# Shaping a nanobody against a polyketide cyclase

The target was a polyketide cyclase from Gammaproteobacteria, possibly a single domain of the full protein. Its binding site drew on helices, strands and loops, and held many hydrophobic side chains alongside a few polar ones.

Target sequence: MLVFEHDFEVSALVVWRVIGTPNRVDWVPGVESCDLDGNVRTLDLPGAGTIQERIVTLDSEAYRLVYQCISSPMPLEHHEASMQLMVIAPNRCQLRWQAEIRPTAFEPFLQDSMQGALQQLLEVVAKEAASVTD

Starting nanobody (VHH) sequence: QVQLVESGGGMVQPGGSLRLSCAASGFTVSKYLMSWVRRAPGKGPEWVSYISGSGGTKDYADSVKGRFTISRDNAKNTLYLQMNSLKPEDTALYYCARLEFTPLGPLGGIWGQGTQVTVSS

Structure prediction before any mutation:
Amino acid sequence: MLVFEHDFEVSALVVWRVIGTPNRVDWVPGVESCDLDGNVRTLDLPGAGTIQERIVTLDSEAYRLVYQCISSPMPLEHHEASMQLMVIAPNRCQLRWQAEIRPTAFEPFLQDSMQGALQQLLEVVAKEAASVTD
Amino acid sequence: QVQLVESGGGMVQPGGSLRLSCAASGFTVSKYLMSWVRRAPGKGPEWVSYISGSGGTKDYADSVKGRFTISRDNAKNTLYLQMNSLKPEDTALYYCARLEFTPLGPLGGIWGQGTQVTVSS
Repeated sequence: MLVFEHDFEVSALVVWRVIGTPNRVDWVPGVESCDLDGNVRTLDLPGAGTIQERIVTLDSEAYRLVYQCISSPMPLEHHEASMQLMVIAPNRCQLRWQAEIRPTAFEPFLQDSMQGALQQLLEVVAKEAASVTD
Repeated sequence: QVQLVESGGGMVQPGGSLRLSCAASGFTVSKYLMSWVRRAPGKGPEWVSYISGSGGTKDYADSVKGRFTISRDNAKNTLYLQMNSLKPEDTALYYCARLEFTPLGPLGGIWGQGTQVTVSS
């Protein structure tokens, strides 16, 4: 189980505009585009191919997103991840971003990728917050 | 440029052996999860084996366990698949792949052109 936590000095709603839109991938390194059809999103990375993910839960009242990779030619036995926002104050929230992947030999590679994405997420959220307060 | 080139395929009788090679350029194989994938006529891709970047973790599809061995030579930047006790069911186009990961999940991978293995009596 991979777990990432980060406290944002902005409202949960601002963060949710970024992570709570399943086909919004401007915060995701390496992903060129994302097409959402029903509850399945297709992610495209130039030169590396595509994956499909089922959006299992999208709860904008609870600030909870759960997604699973369902299409990969890789020897993937299981993948499920969640992004959960916890409201701390009107302008403060905590993200808990979890992922489970099997075989567990894949964990270090997914962890490195998620770690890199967290930095870009912080930048995108900061830009989103600035546009709202202006 | 990232490139993977498979070689070593051919025709063999059942029970025979072949050793496949995958020469990598444009990246260091020991920094990635590497895999062999095969595609039999009229079928989709089937995972065969993977090897971790360190080489400490290897795994195989049940259909090939005990018969196939994945290995890597870091000095040559080359991945291998030793195939023993070959069966007609092993007839396929064999690809090596560099497995790719996004923050949102595993990708398919970067693939070579493949090398044909044909096992027939």

Residues are numbered sequentially along each chain, not by an antibody scheme. All structures were modelled, and every outcome was a prediction from those models rather than a measurement. Each design mutated the best binder so far, called the reference, and was compared with it.

## CDR3 and its CDR1 neighbour

The first design, P106M, replaced a CDR3 proline that rested against target Leu76, His79 and Ile101. The mutation was predicted to be deleterious. No reliable bound arrangement emerged, so contacts could not explain the result.

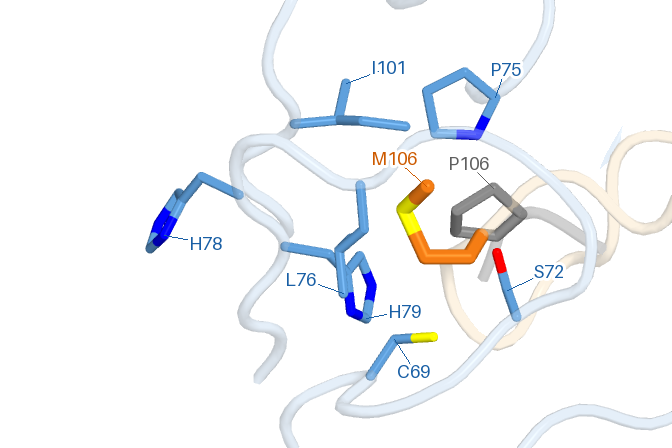
P106M, with the old side chain in gray, the new one in orange, and target residues including Leu76, His79 and Ile101 in blue. These views use one predicted model apiece and draw its polar contacts as dashes; the text goes by what most predictions agree on, which may be fewer bonds.

P106S exchanged the same proline for serine and was predicted to be neutral, leaving the reference unchanged. Ser106 met target Ile51 and hydrogen-bonded to target Glu53, while the backbone of binder Leu104 gained a bond to target His79. Binder Leu107 traded target Leu45 for Met74 and Leu76. These new interactions may have offset the lost proline packing.

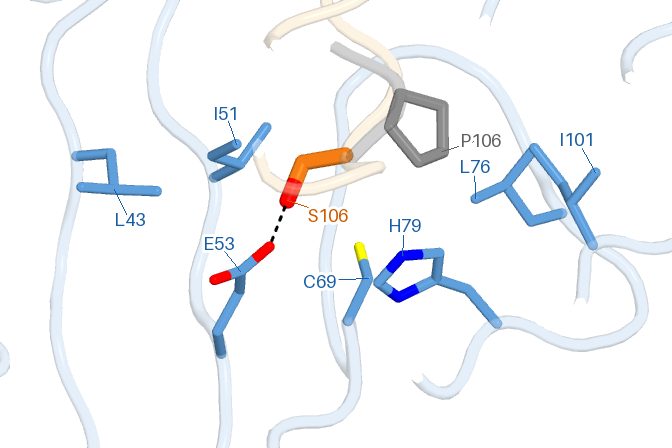
P106S beside target Ile51, Glu53 and His79.

L33W and G105W came together. Binder Leu33, in CDR1, lay against target Phe109, while binder Gly105 only grazed target Ile51, Glu53, His79 and Leu110. The design underperformed in silico and could not be placed with confidence. Crowding was plausible, but neither tryptophan could be singled out.

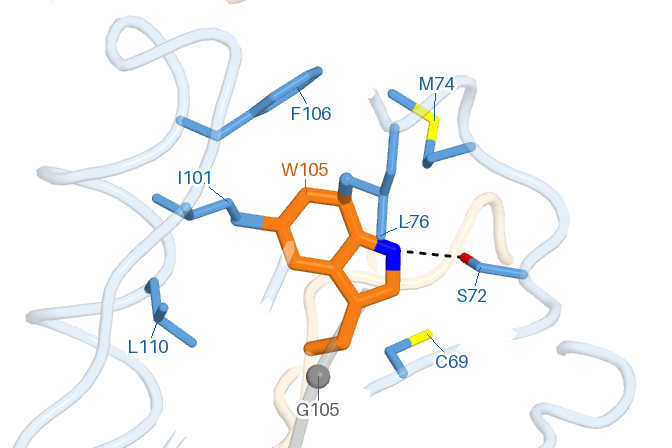
G105W among target Met74, Leu76, Phe106 and Leu110.

L107F altered a CDR3 leucine that touched target Leu45, Ala48 and Ile51. It was predicted to be tolerated, without gain, and was not kept. Phenylalanine met the same partners, suggesting that the ring added little to what leucine supplied.

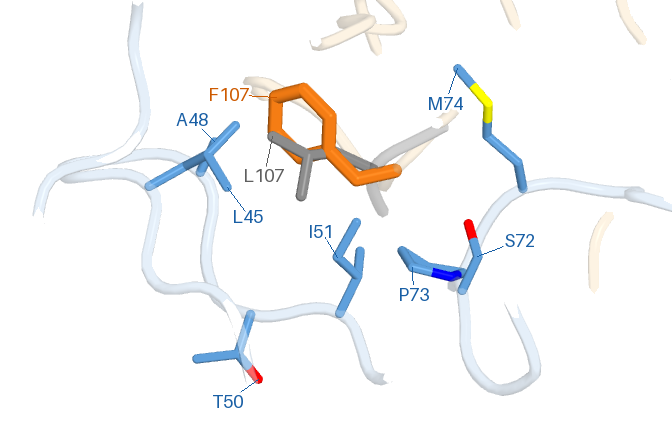
L107F with target Leu45, Ala48 and Ile51.

## The flanks of CDR3

E100R reversed the charge of a binder glutamate that scarcely reached target Ala48. The mutation was predicted to improve binding, and this design became the reference. Arg100 packed against target Ala48 and hydrogen-bonded to the backbone of target Gly30 and Pro46. Arginine can donate hydrogen bonds to backbone carbonyls, as a charged glutamate cannot, which probably accounted for the gain.

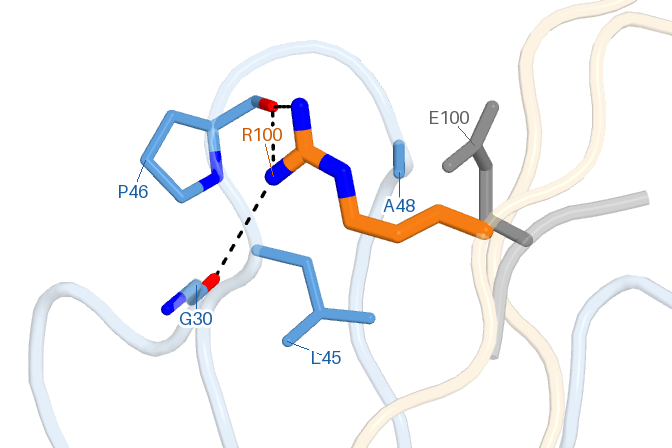
E100R near target Gly30, Pro46 and Ala48.

With Arg100 carried forward, the next design combined L99N and G108Q. Binder Leu99 sat against target Met74, and binder Gly108 lightly brushed target Leu45, Ala48, Ile51, Pro73 and Met74. The pair was predicted to impair binding. Asn99 still touched target Met74, and Gln108 packed against target Pro73 and bonded to its backbone. Despite some new packing elsewhere, binder Trp47 lost target Ala105 and Phe106, and binder Tyr50 lost its bond to the Ala105 backbone. The losses may have outweighed the gains, though each mutation's share was unresolved.

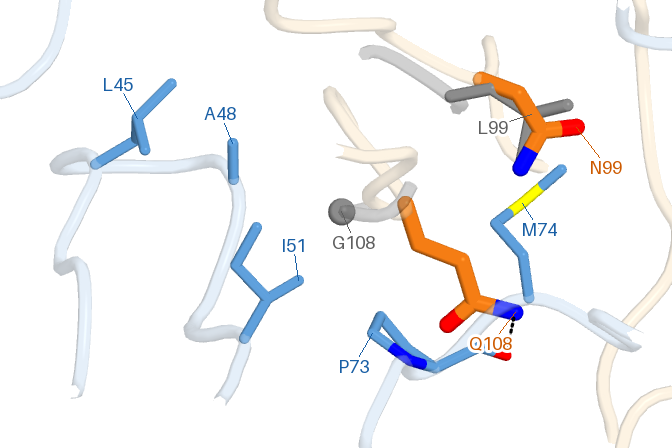
G108Q and L99N with target Ala48, Pro73 and Met74.

G108L changed that lightly contacting glycine alone, and the design was expected to be a weaker binder. Leu108 reached target Ala48, Thr50 and Pro73. However, binder Arg100 lost its bond to target Gly30 and its packing with target Ala48, and the backbone bond between binder Gly109 and Ala48 disappeared. A side chain here probably nudged CDR3 away from these anchors.

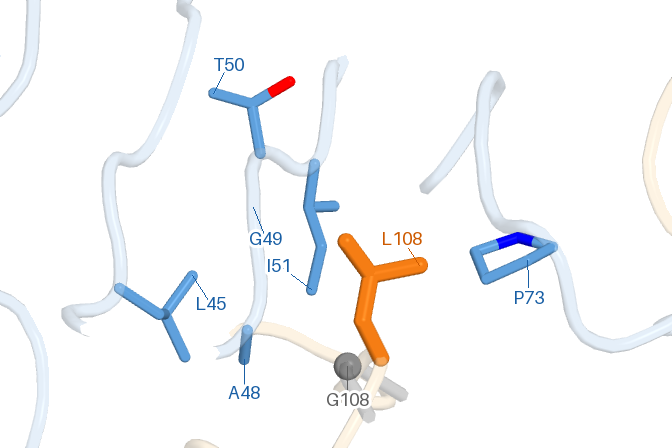
G108L beside target Ala48, Thr50 and Pro73.

## The CDR3 loop and the CDR2 edge

G105L put leucine where the reference's glycine skimmed target Leu43, Ile51, Glu53, His79 and Leu110. It was predicted to be severely damaging. Leu105 did pack against target Leu43, Ile51 and Glu53, so added contact was no guarantee of benefit. The loop may have needed glycine's small size or its unusual backbone freedom.

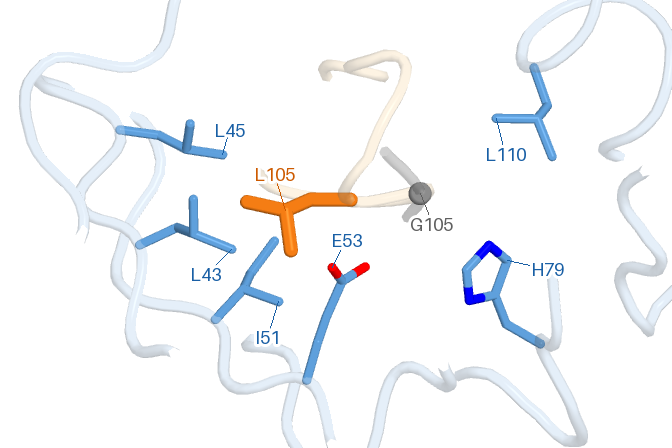
G105L among target Leu43, Ile51 and Glu53.

In CDR2, S52F replaced a serine in marginal contact with target Phe109. This design underperformed the reference in silico. Phe52 packed against that ring, and binder Leu99 and Leu107 gained contacts. Meanwhile binder Tyr50 lost target Phe106, and binder Arg100 and Gly109 lost their interactions with target Ala48. Accommodating the larger residue apparently disturbed distant parts of the interface.

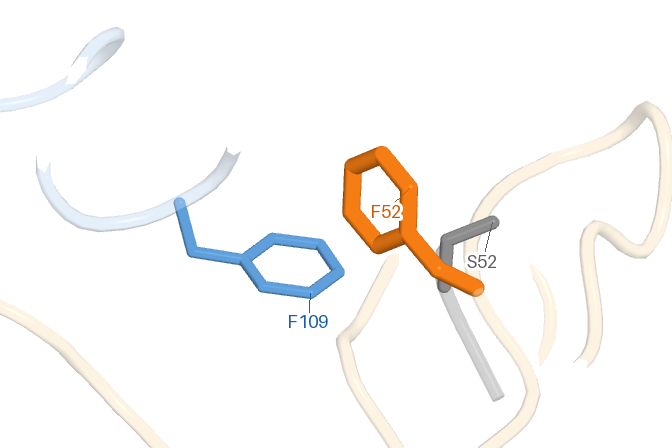
S52F with target Phe109.

G108F returned to the binder glycine lying loosely by target Ala48 and Pro73. The prediction was that it would impair binding. Phe108 packed against target Pro73, but binder Arg100 and Gly109 lost the same interactions as with G108L. Glutamine, leucine and phenylalanine had now all appeared here in poorer designs, suggesting little room for bulk.

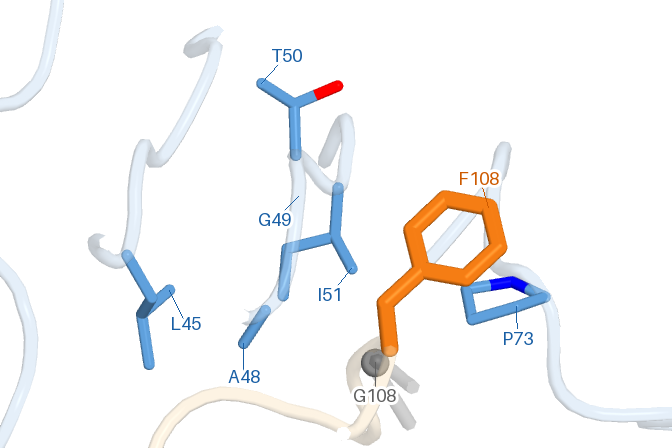
G108F near target Ala48, Ile51 and Pro73.

D59A trimmed a CDR2 aspartate that only just met target Ala105. The mutation was predicted to be deleterious. Ala59 made no consistent target contact, binder Tyr50 lost its bond to the target Ala105 backbone, and binder Trp111 parted from target Pro73. The aspartate may have helped indirectly, by holding its neighbours in position.

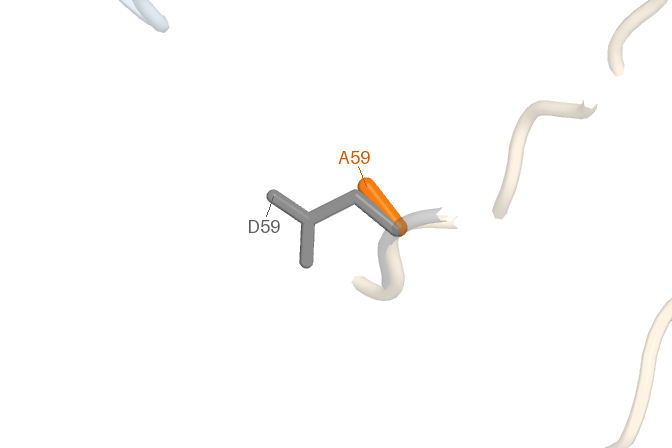
D59A, with the old binder laid onto the new pose and no target residue close enough to be drawn.

L33M was then paired with P106Y. Binder Leu33 touched target Phe109, and binder Pro106 nestled against target Cys69, Leu76, His79 and Ile101. The design was expected to be a much weaker binder, and its placement was uncertain. Together with P106M, this hinted that large residues fitted poorly at position 106, although L33M could have contributed.

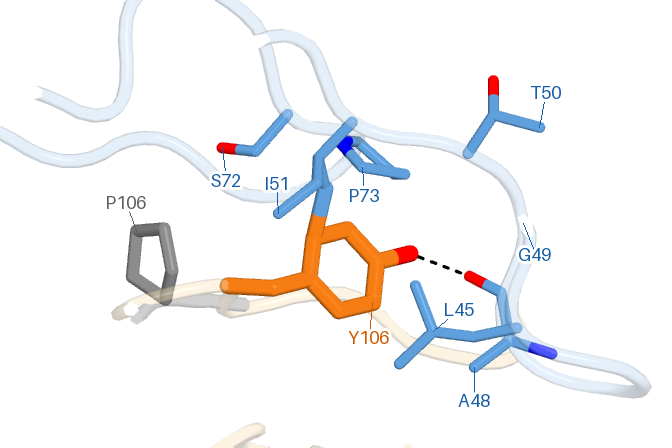
P106Y with target Leu45, Ala48, Ile51 and Pro73.

G105H introduced histidine at the binder glycine that faintly contacted target Glu53, His79 and their neighbours. It was predicted to be strongly deleterious. There was no dependable pose to inspect, but the result matched the leucine and tryptophan designs in suggesting that position 105 could not take a large side chain.

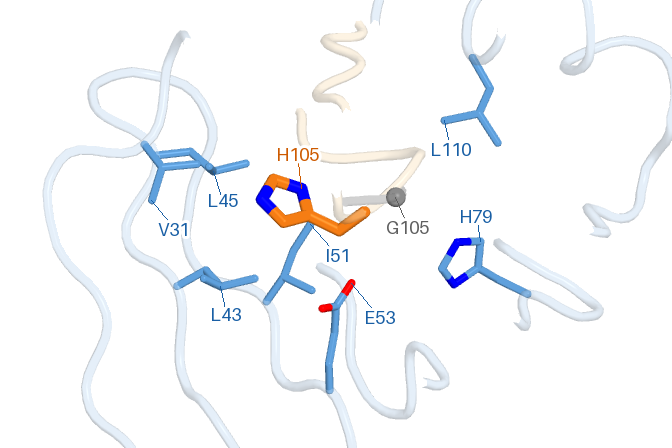
G105H among target Leu43, Glu53, His79 and Leu110.

## Around target Met74, Phe106 and Phe109

L107M changed a binder leucine that, in the current reference, lay against target Met74 and Phe106 and made a backbone hydrogen bond to target Ser72. The mutation was predicted to be highly advantageous and joined E100R in the reference. Met107 kept those interactions and also reached target Leu76, while binder Leu99 gained target Phe106. A flexible, unbranched chain probably followed this hydrophobic surface better than leucine did. The rigid phenylalanine had brought no gain, albeit in an earlier background.

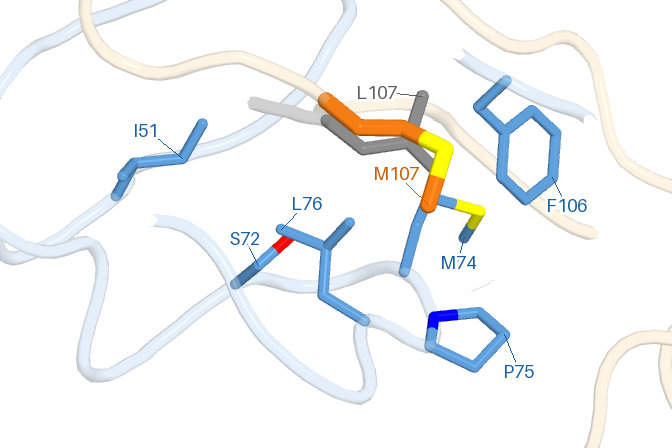
L107M with target Ser72, Met74, Leu76 and Phe106.

F101M replaced a CDR3 ring seated against target Phe106, Phe109 and Leu110. The design underperformed by a wide margin in silico. Met101 retained those partners and added target Ile101, but binder Arg100 lost its packing with target Gly30, as did binder Thr102 with target Val31. In this Pro106-containing loop, methionine may have supported its neighbours less well than the ring had.

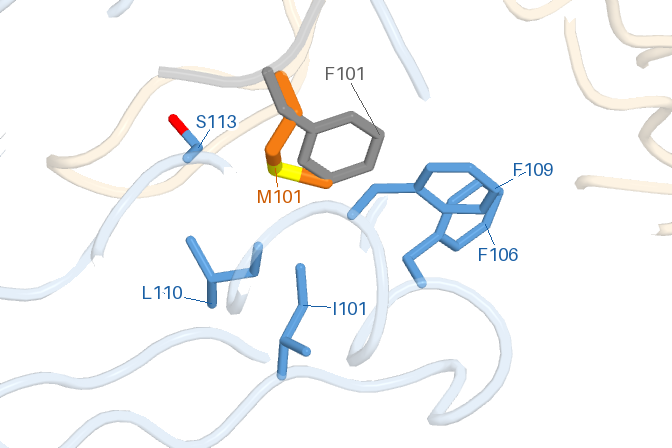
F101M beside target Ile101, Phe106, Phe109 and Leu110.

D59M and L99D were made together, where binder Asp59 now rested on target Ala105 and binder Leu99 on target Met74 and Phe106. They were predicted to impair binding greatly, and no trustworthy pose was obtained. Burying a charge at position 99 against hydrophobic residues was a likely cost, but its effect could not be separated from that of D59M.

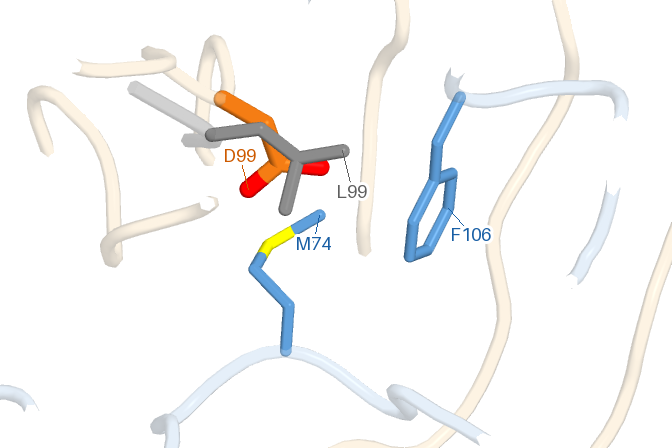
L99D with target Met74 and Phe106.

Another design combined F101M with P106G. Binder Phe101 contacted target Phe106, Phe109 and Leu110, while binder Pro106 contacted target Cys69, Leu76, His79, Ile101 and Leu110. The combination was predicted to be beneficial and became the reference. Met101 packed against target Ile101, Phe109 and Leu110 and made a backbone hydrogen bond to target Ser113, whereas Gly106 hardly touched the target. Binder Val37 moved from target Pro75 to Met74, which binder Trp47 also reached, and binder Thr102 gained target Ile51. Binder Arg100 gave up target Pro46 and Ala48. Because F101M alone had fared so badly, glycine may have freed the loop to settle around the methionine. Its effect alongside Phe101 was never tested.

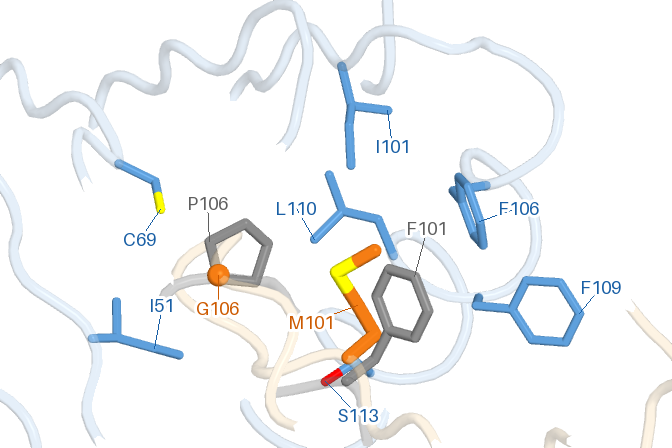
F101M and P106G among target Ile51, Ile101, Phe109, Leu110 and Ser113.

## The whole interface

The best design carried E100R, F101M, P106G and L107M. It was expected to be a far stronger binder than the starting nanobody, and its interface was modelled with confidence.

Final sequence: QVQLVESGGGMVQPGGSLRLSCAASGFTVSKYLMSWVRRAPGKGPEWVSYISGSGGTKDYADSVKGRFTISRDNAKNTLYLQMNSLKPEDTALYYCARLRMTPLGGMGGIWGQGTQVTVSS

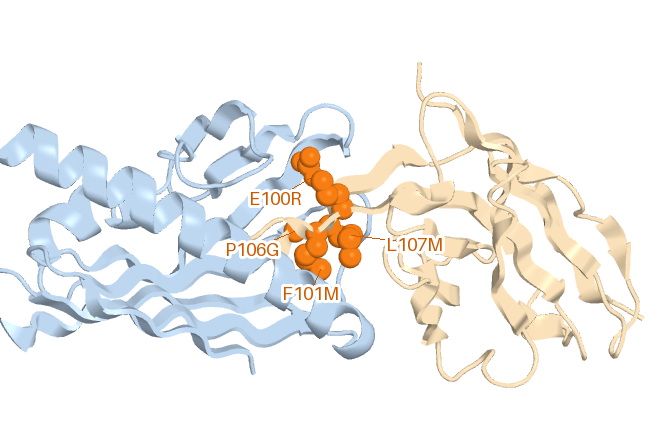
The final complex, with the target in pale blue, the binder in pale orange and the side chains that differ from the start as orange spheres.

The predictions favored a largely hydrophobic CDR3 secured by hydrogen bonds involving the backbone. Binder Pro103 and Leu104, never mutated, together covered target Trp27, Val28, Leu43, Tyr67 and Ala117. Binder Leu99 and a flexible Met107 suited target Met74 and Phe106, while position 100 favored arginine, a long donor able to reach the target Gly30 backbone. Outside CDR3, binder Leu33, Trp47, Tyr50, Ser52 and Asp59 lined the target helix bearing Ala105, Phe106 and Phe109.

The predictions also favored keeping glycine at binder positions 105 and 108, and favored methionine at 101 only alongside glycine at 106. They argued against bulk at 52, 105, 106 and 108, against replacing Asp59 and, less certainly, against a polar residue at 99. New contacts at 52 and 108 were a poor trade when they cost existing hydrogen bonds to the target backbone.